Antibody Fv variants against cold shock protein CspA

The target is cold shock protein CspA from Pseudomonadota: MAMGIVKWFNSSKGYGFIRPDDGSADVFVHISAVEKAGYATLEEGARVSYEIKAGRSGKTSAEDLRVG

The starting Fv, numbered sequentially along each chain, is: VH: QVQLVQSGAEVKKPGASVKVSCKASGYTEDFHSTNWVRQAPGQGLEWMGWIAADFDSTNYAQKVQGRVTMTADTSTSTAYMDLRSLRSDDTAVYYCARRIFTESGIEIIVWGQGTTVTVSS VL: DIVMTQTPLSLSVTPGQPASISCKSSQSLLASDGDNYLYWYLQKPGQPPQLLIYKASTRASGVPDRFSGSGSGTDFTLKISRVEAEDVGIYYCMQMVRSPRTFGQGTKVEIK

The two are predicted to dock like this:
Amino acid sequence: MAMGIVKWFNSSKGYGFIRPDDGSADVFVHISAVEKAGYATLEEGARVSYEIKAGRSGKTSAEDLRVG
Amino acid sequence: QVQLVQSGAEVKKPGASVKVSCKASGYTEDFHSTNWVRQAPGQGLEWMGWIAADFDSTNYAQKVQGRVTMTADTSTSTAYMDLRSLRSDDTAVYYCARRIFTESGIEIIVWGQGTTVTVSS
Amino acid sequence: DIVMTQTPLSLSVTPGQPASISCKSSQSLLASDGDNYLYWYLQKPGQPPQLLIYKASTRASGVPDRFSGSGSGTDFTLKISRVEAEDVGIYYCMQMVRSPRTFGQGTKVEIK
Repeated sequence: MAMGIVKWFNSSKGYGFIRPDDGSADVFVHISAVEKAGYATLEEGARVSYEIKAGRSGKTSAEDLRVG
Repeated sequence: QVQLVQSGAEVKKPGASVKVSCKASGYTEDFHSTNWVRQAPGQGLEWMGWIAADFDSTNYAQKVQGRVTMTADTSTSTAYMDLRSLRSDDTAVYYCARRIFTESGIEIIVWGQGTTVTVSS
Repeated sequence: DIVMTQTPLSLSVTPGQPASISCKSSQSLLASDGDNYLYWYLQKPGQPPQLLIYKASTRASGVPDRFSGSGSGTDFTLKISRVEAEDVGIYYCMQMVRSPRTFGQGTKVEIK
């Protein structure tokens, strides 16, 4: 489980980035993970917890999001 | 230009299963979800769930939770909806729909032609 | 689940006259990004639904400008400034602010 702050998210583009608390590289988040958590979008500056997972292409993204 | 083509009509008995396919044609961005929506005869639209295959993620409506499995084959651009333990009130037209995300922020939603599933004894 | 309530359920319109359809939600559809996640569809006879309006007020590509959407929060309206024969069908509102996605019960529009 990782913690971070939403850097930005754009629901019309379908993705955004999380700035991790530990100072590591920004983490990609796809709208599917946001919708699975029960939200239509993420607010810039929102505090989130997440898991980093690799998708079918090997690219990583934030999954299992919780806001707050 | 994305088009969605669904598999043909099905007639099933109660207790059986049905698997409906939804094949996308036309080039699109890789990051999209496929939604499944059904419409019983003379009734409104009911969302069943979605699959985001590139992220191995699904979300099912509670009413069909436990009876539905949504899968995809990204190599053939085909999504599948498998509904098990069929009942007569599962008789409906089943639609797939894709929400396509653009860099310009224009929202595109494309629907398949529908697949009629009839459940009767 | 967010309940979507459409009124009227049926509408009979003289060609060339305006039509108005209300959609009310049990919870706000306004998300933290300032957008209302309310969508309008038309299902013409024998066809799948087609998107008319997304995010409450923006017309989808190819939709005539006689269609307009308005509203915010829990109260939304679709207007057709002059109804044409090709506008016959069932109109649905849908919310995408929360899972599960839910639809209104539909408004059937007919020409009299």

All structures and binding effects are computed rather than measured, and they may be mistaken.

For the heavy Trp50→Glu variant, predicted binding is about the same as for the starting design, which remains the incumbent, or best design so far. In CDR-H2, the tryptophan lies against target Ser32, Glu35 and Lys36. Glutamate gives up that packing and puts a like charge near target Glu35. Nearby, heavy Asp54 gains contacts with target Gly55 and Arg56, while heavy Phe55 shifts from target Phe28 and His30 to target Ala54. These gains may offset the losses.

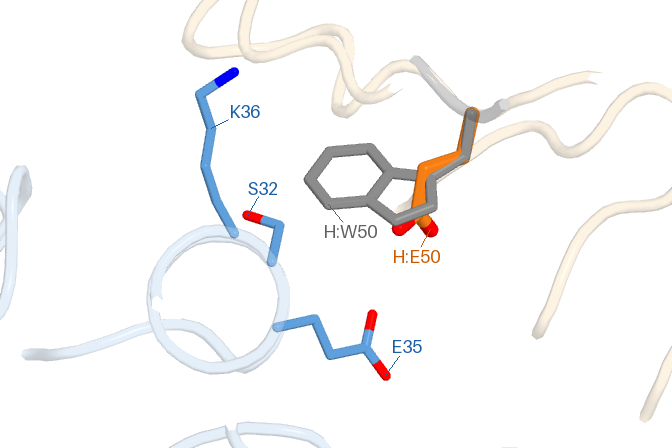
Heavy Trp50→Glu, with the old side chain in gray, the new one in orange, and target Ser32, Glu35 and Lys36 in blue. The close-ups each come from a single predicted structure, whose polar contacts are dashed; the discussion ignores those that don't recur across predictions.

Heavy Phe55→Lys + light Met96→Val makes the Fv bind worse in the prediction. The CDR-H2 phenylalanine rests on target Phe28, His30 and Ser61, whereas the CDR-L3 methionine only grazes target Ala40. Neither replacement can be placed reliably. A charged side chain plausibly suits this aromatic patch poorly, although the effects of the two mutations cannot be separated.

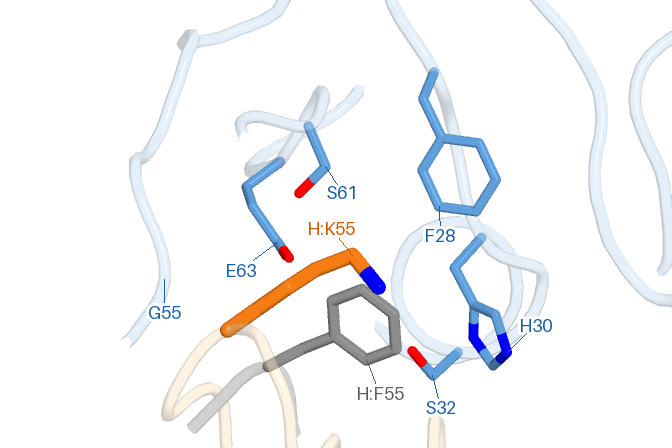
Heavy Phe55→Lys beside target Phe28, His30 and Ser61.

It would seem that heavy Phe55→Ser leaves predicted affinity lower. The serine's position is uncertain, but this mutation stands alone and so ties the loss to heavy position 55. A small polar group probably cannot cover target Phe28 and His30 as the ring does.

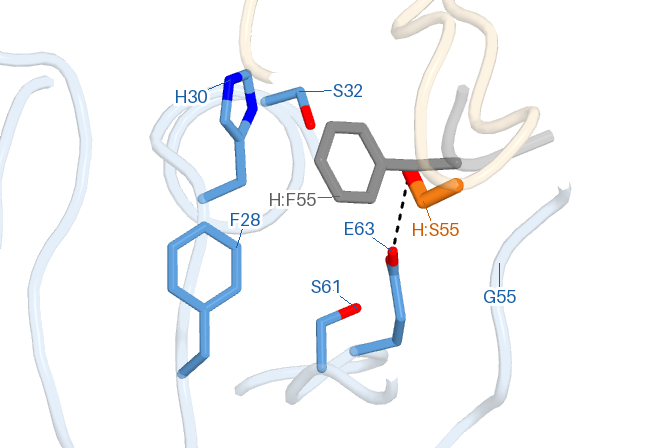
Heavy Phe55→Ser with the target surface around Phe28, His30 and Ser61.

The heavy Thr102→Asn variant is compared with the incumbent, and its modelled binding is worse. This CDR-H3 threonine makes only marginal contact with target Ser12 and Lys13, and the asparagine has no dependable placement. The contacts do not explain the loss.

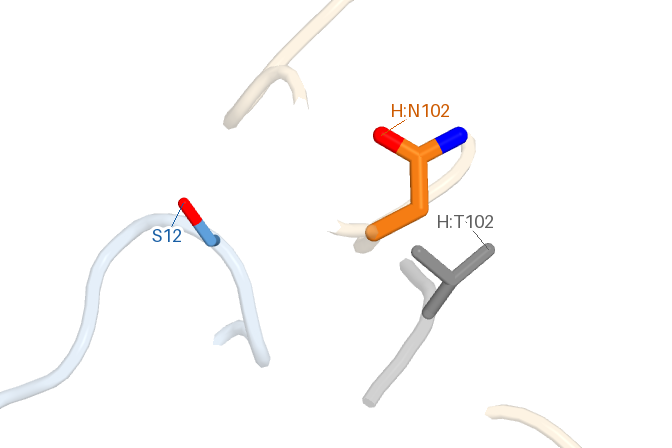
Heavy Thr102→Asn next to target Ser12.

Relative to the incumbent, heavy Asp56→Tyr + light Ala31→Ser gives a poorer predicted binder. The CDR-H2 aspartate lies against target Arg56 and forms a salt bridge with it, while the CDR-L1 alanine brushes target Ala40 and Thr41. Where the new residues sit is unclear. Losing the charge pair is a likely cause, but neither mutation is tested alone.

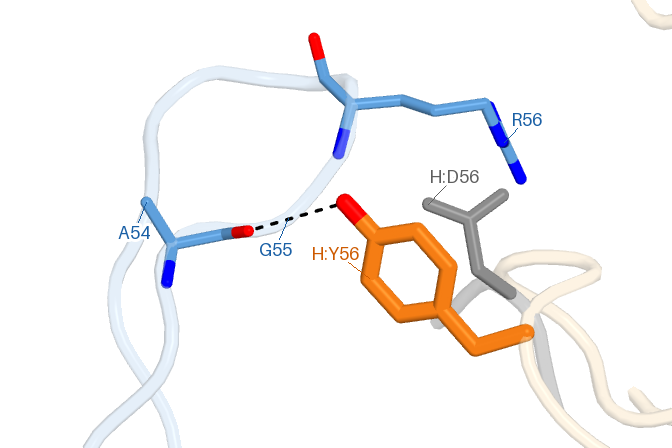
Heavy Asp56→Tyr near target Ala54, Gly55 and Arg56.

For the heavy Phe31→Asn + light Ser99→Leu variant, computed binding is far better, and it becomes the incumbent. In CDR-H1, phenylalanine simply leans on target His30, whereas asparagine hydrogen-bonds to that histidine and to the backbone of target Lys13. In CDR-L3, serine scarcely reaches target Glu35 and Gly38, while the longer leucine packs against that glutamate. An amide can both donate and accept hydrogen bonds, which may suit this polar site, and leucine may add buried surface. Either or both could account for the gain.

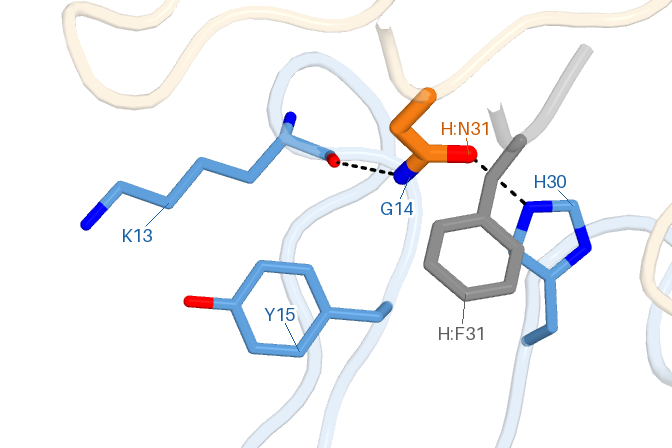
Heavy Phe31→Asn among target Lys13, Gly14, Tyr15 and His30.

Light Lys55→Leu is predicted to make the Fv bind worse. The CDR-L2 lysine hydrogen-bonds to Ser11 and Ser12 in a target loop, and leucine keeps only a glancing contact with the latter. Its side chain cannot donate a hydrogen bond, which probably explains the decline.

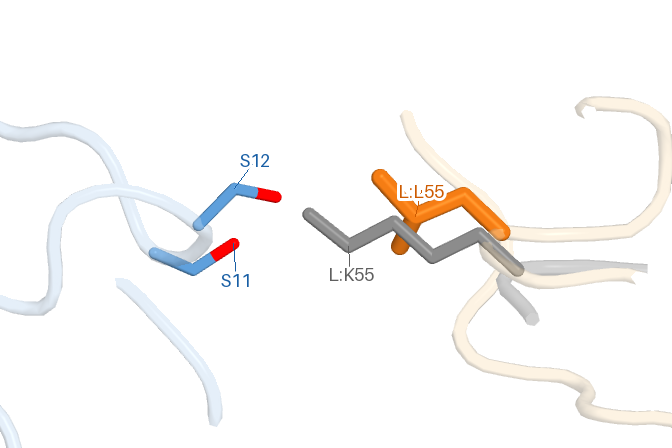
Light Lys55→Leu facing target Ser11 and Ser12.

Heavy Thr34→Asp appears to leave modelled affinity higher, and it is carried forward. Neither residue at this CDR-H1 position holds a persistent contact with the target, but heavy Trp50 gains a hydrogen bond to target Glu35. The benefit therefore seems indirect, perhaps arising from a change in how neighboring side chains are held.

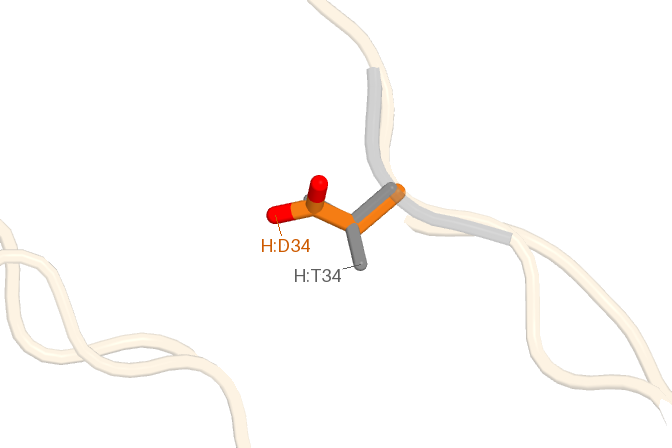
Heavy Thr34→Asp, with no target residue near enough to be drawn.

Set against the incumbent, the heavy Asn59→Pro variant is predicted to bind far worse. The CDR-H2 asparagine only skims target Lys36, and proline makes no lasting target contact. The adjacent heavy Thr58, however, loses its backbone hydrogen bond to that lysine. Proline restricts backbone geometry and lacks an amide hydrogen, so it may distort the segment that presents this bond.

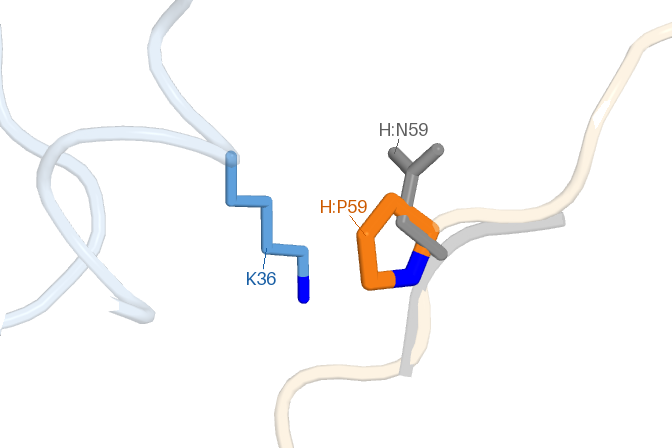
Heavy Asn59→Pro near target Lys36.

Relative to the incumbent, heavy Thr58→Trp + heavy Glu103→Trp is expected to make a poorer binder. At heavy position 58, the backbone hydrogen bond to target Lys36 dwindles to a slight touch. The CDR-H3 glutamate, paired with target Lys13 in the starting design, packs against and hydrogen-bonds to target Tyr15 in the incumbent; its replacement merely grazes target Lys13. Heavy Trp50 also loses its bond to target Glu35, and heavy Phe55 its contact with target Ser61. One or both bulky rings may disturb the wider fit.

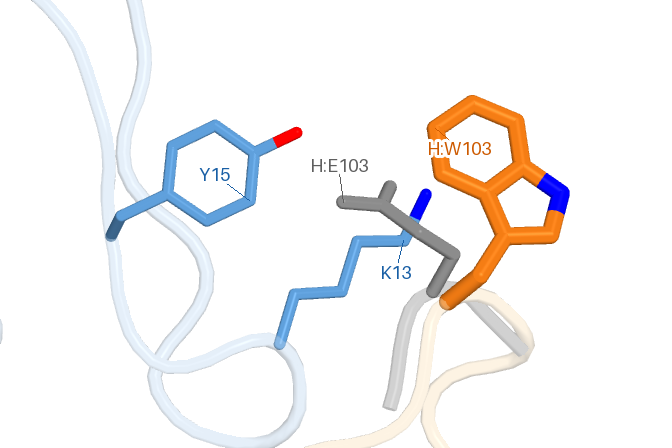
Heavy Glu103→Trp with target Lys13 and Tyr15.

For the light Arg101→Phe variant, the interface is predicted to bind better, and the mutation joins the incumbent. The CDR-L3 arginine forms a salt bridge with target Glu35, which phenylalanine hardly touches, so the contacts alone do not explain the gain. Heavy Arg99 also pairs with that glutamate, and a second arginine may cost more to remove from water than its salt bridge returns.

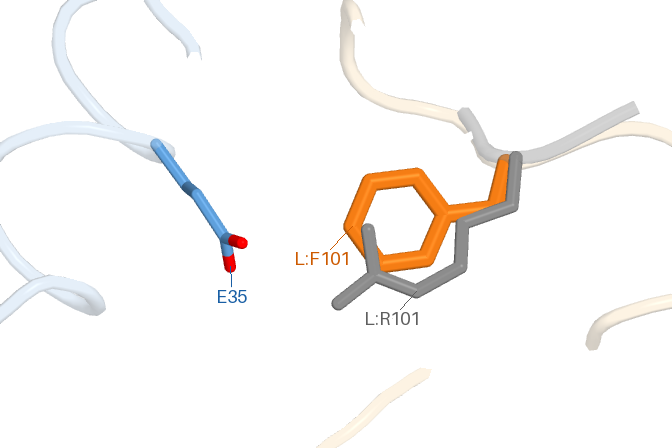
Light Arg101→Phe beside target Glu35.

Heavy Phe55→Met makes no clear difference to computed binding and is not retained. Methionine still covers target Phe28 and His30, although packing against target Ser61 is lost, as is a backbone hydrogen bond from heavy Ala72 in the framework to target Arg56. Together with the serine and lysine variants, this suggests that the position needs hydrophobic bulk more than an aromatic ring.

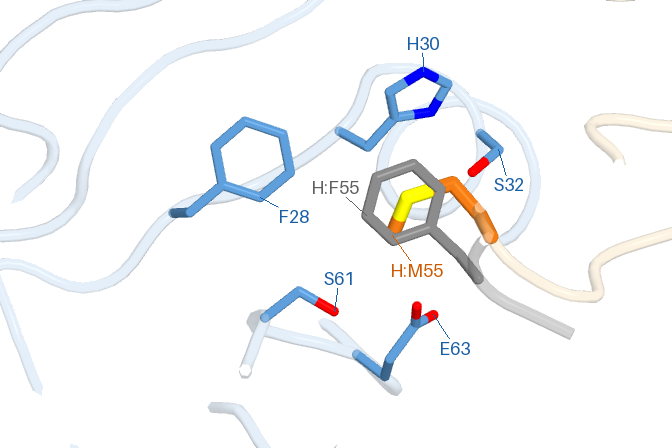
Heavy Phe55→Met alongside target Phe28, His30 and Ser61.

It would seem that light Arg98→Gln leaves predicted affinity where it was, so the incumbent stands. Both residues at this CDR-L3 position just reach target Gly38. The arginine's charge probably contributes little at this edge of the interface.

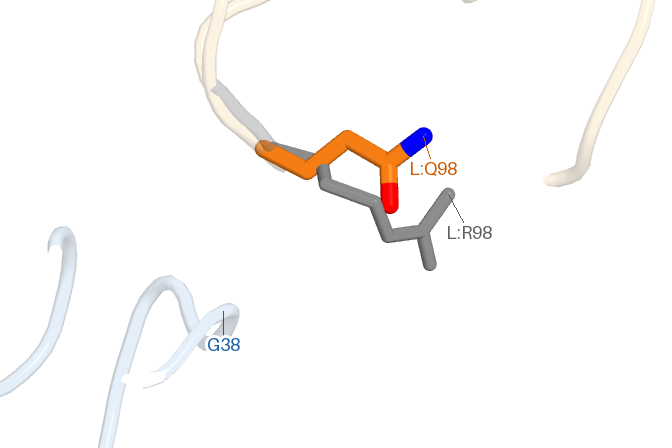
Light Arg98→Gln near target Gly38.

The heavy Ala52→Asp + light Tyr37→His variant is weighed against the incumbent, and its predicted binding is worse. In CDR-H2, aspartate turns the alanine's faint contacts with target His30 and Ser32 into hydrogen bonds and packs against that serine. In CDR-L1, histidine keeps the tyrosine's contact with target Ala40 but loses its packing and hydrogen bond with target Ser11, to which light Asp33 now bonds. The backbones of heavy Ala53 and heavy Ala72 both lose their hydrogen bonds to target Arg56. The new bonds apparently fail to compensate, though neither mutation can be singled out.

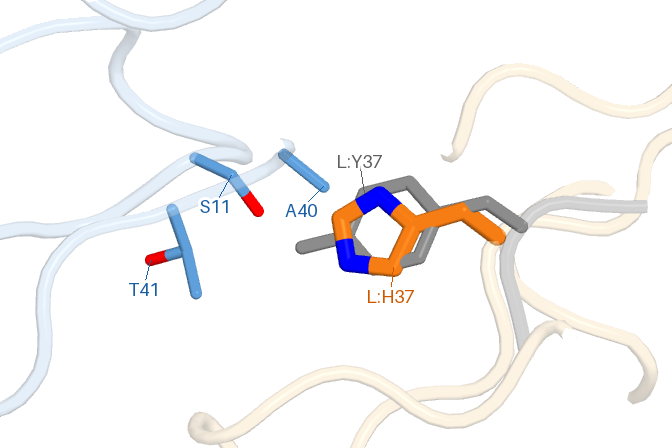
Light Tyr37→His with target Ser11, Ala40 and Thr41.

Relative to the incumbent, heavy Ser33→Gln + light Phe101→Trp gives a roughly equivalent predicted binder and is not adopted. The CDR-H1 serine has no stable target contact, whereas glutamine hydrogen-bonds to target Ser32 and Glu35. Tryptophan lies more fully against target Glu35 than phenylalanine does. The added contacts bring no evident benefit, possibly because the mutations offset each other or because the new bonds only replace bonds to water.

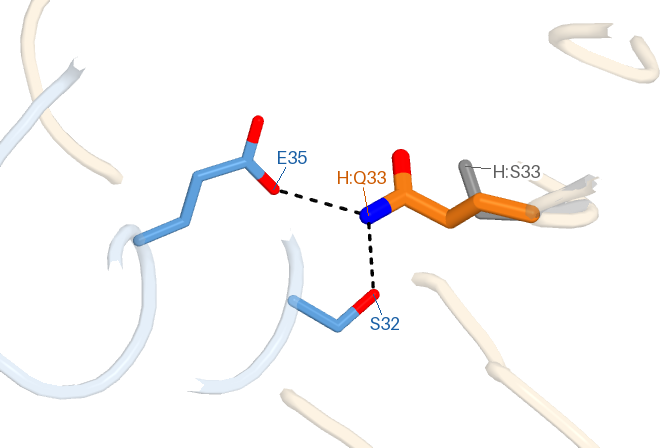
Heavy Ser33→Gln next to target Ser32 and Glu35.

The best design overall carries heavy Phe31→Asn + heavy Thr34→Asp + light Ser99→Leu + light Arg101→Phe. It is predicted to bind far better than the starting Fv, and its interface is modelled with confidence. Its sequence is: VH: QVQLVQSGAEVKKPGASVKVSCKASGYTEDNHSDNWVRQAPGQGLEWMGWIAADFDSTNYAQKVQGRVTMTADTSTSTAYMDLRSLRSDDTAVYYCARRIFTESGIEIIVWGQGTTVTVSS VL: DIVMTQTPLSLSVTPGQPASISCKSSQSLLASDGDNYLYWYLQKPGQPPQLLIYKASTRASGVPDRFSGSGSGTDFTLKISRVEAEDVGIYYCMQMVRLPFTFGQGTKVEIK

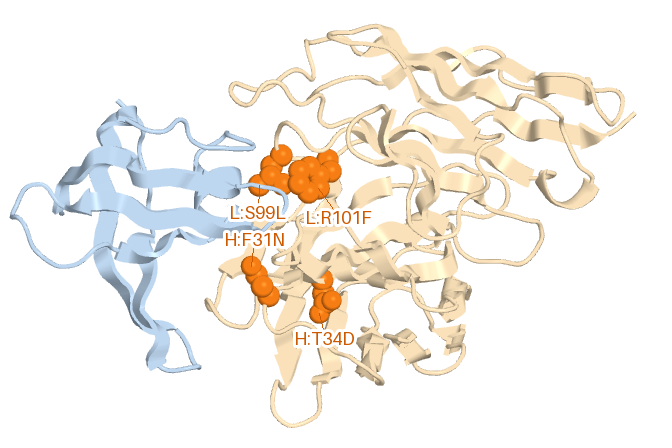
The final complex, with the target in pale blue, the Fv in pale orange, and side chains that differ from the start as orange spheres.

Against CspA, the predictions favor a large hydrophobic residue, Phe or Met, at heavy position 55 over target Phe28 and His30, and a hydrogen-bond donor such as light Lys55 at target Ser11 and Ser12. They favor heavy Asn31 together with light Leu99, the former bonding to target Lys13 and His30 and the latter covering target Glu35. Around that glutamate, the preferred design keeps the salt bridge from heavy Arg99 and has an aromatic residue in place of arginine at light position 101, with heavy Asp34 apparently helping indirectly. Heavy Phe101, never varied, lies against target Lys13, Gly14 and Ile31.

Paired mutations give more tentative support for keeping heavy Asp56 opposite target Arg56, heavy Glu103 at target Tyr15, heavy Thr58 at target Lys36 and light Tyr37 at target Ser11. Heavy position 50 tolerates glutamate, and light position 98 tolerates glutamine. The predictions disfavor a small polar residue at heavy position 55, leucine at light position 55, asparagine at heavy position 102 and, most strongly, proline at heavy position 59, beside the backbone hydrogen bond to target Lys36.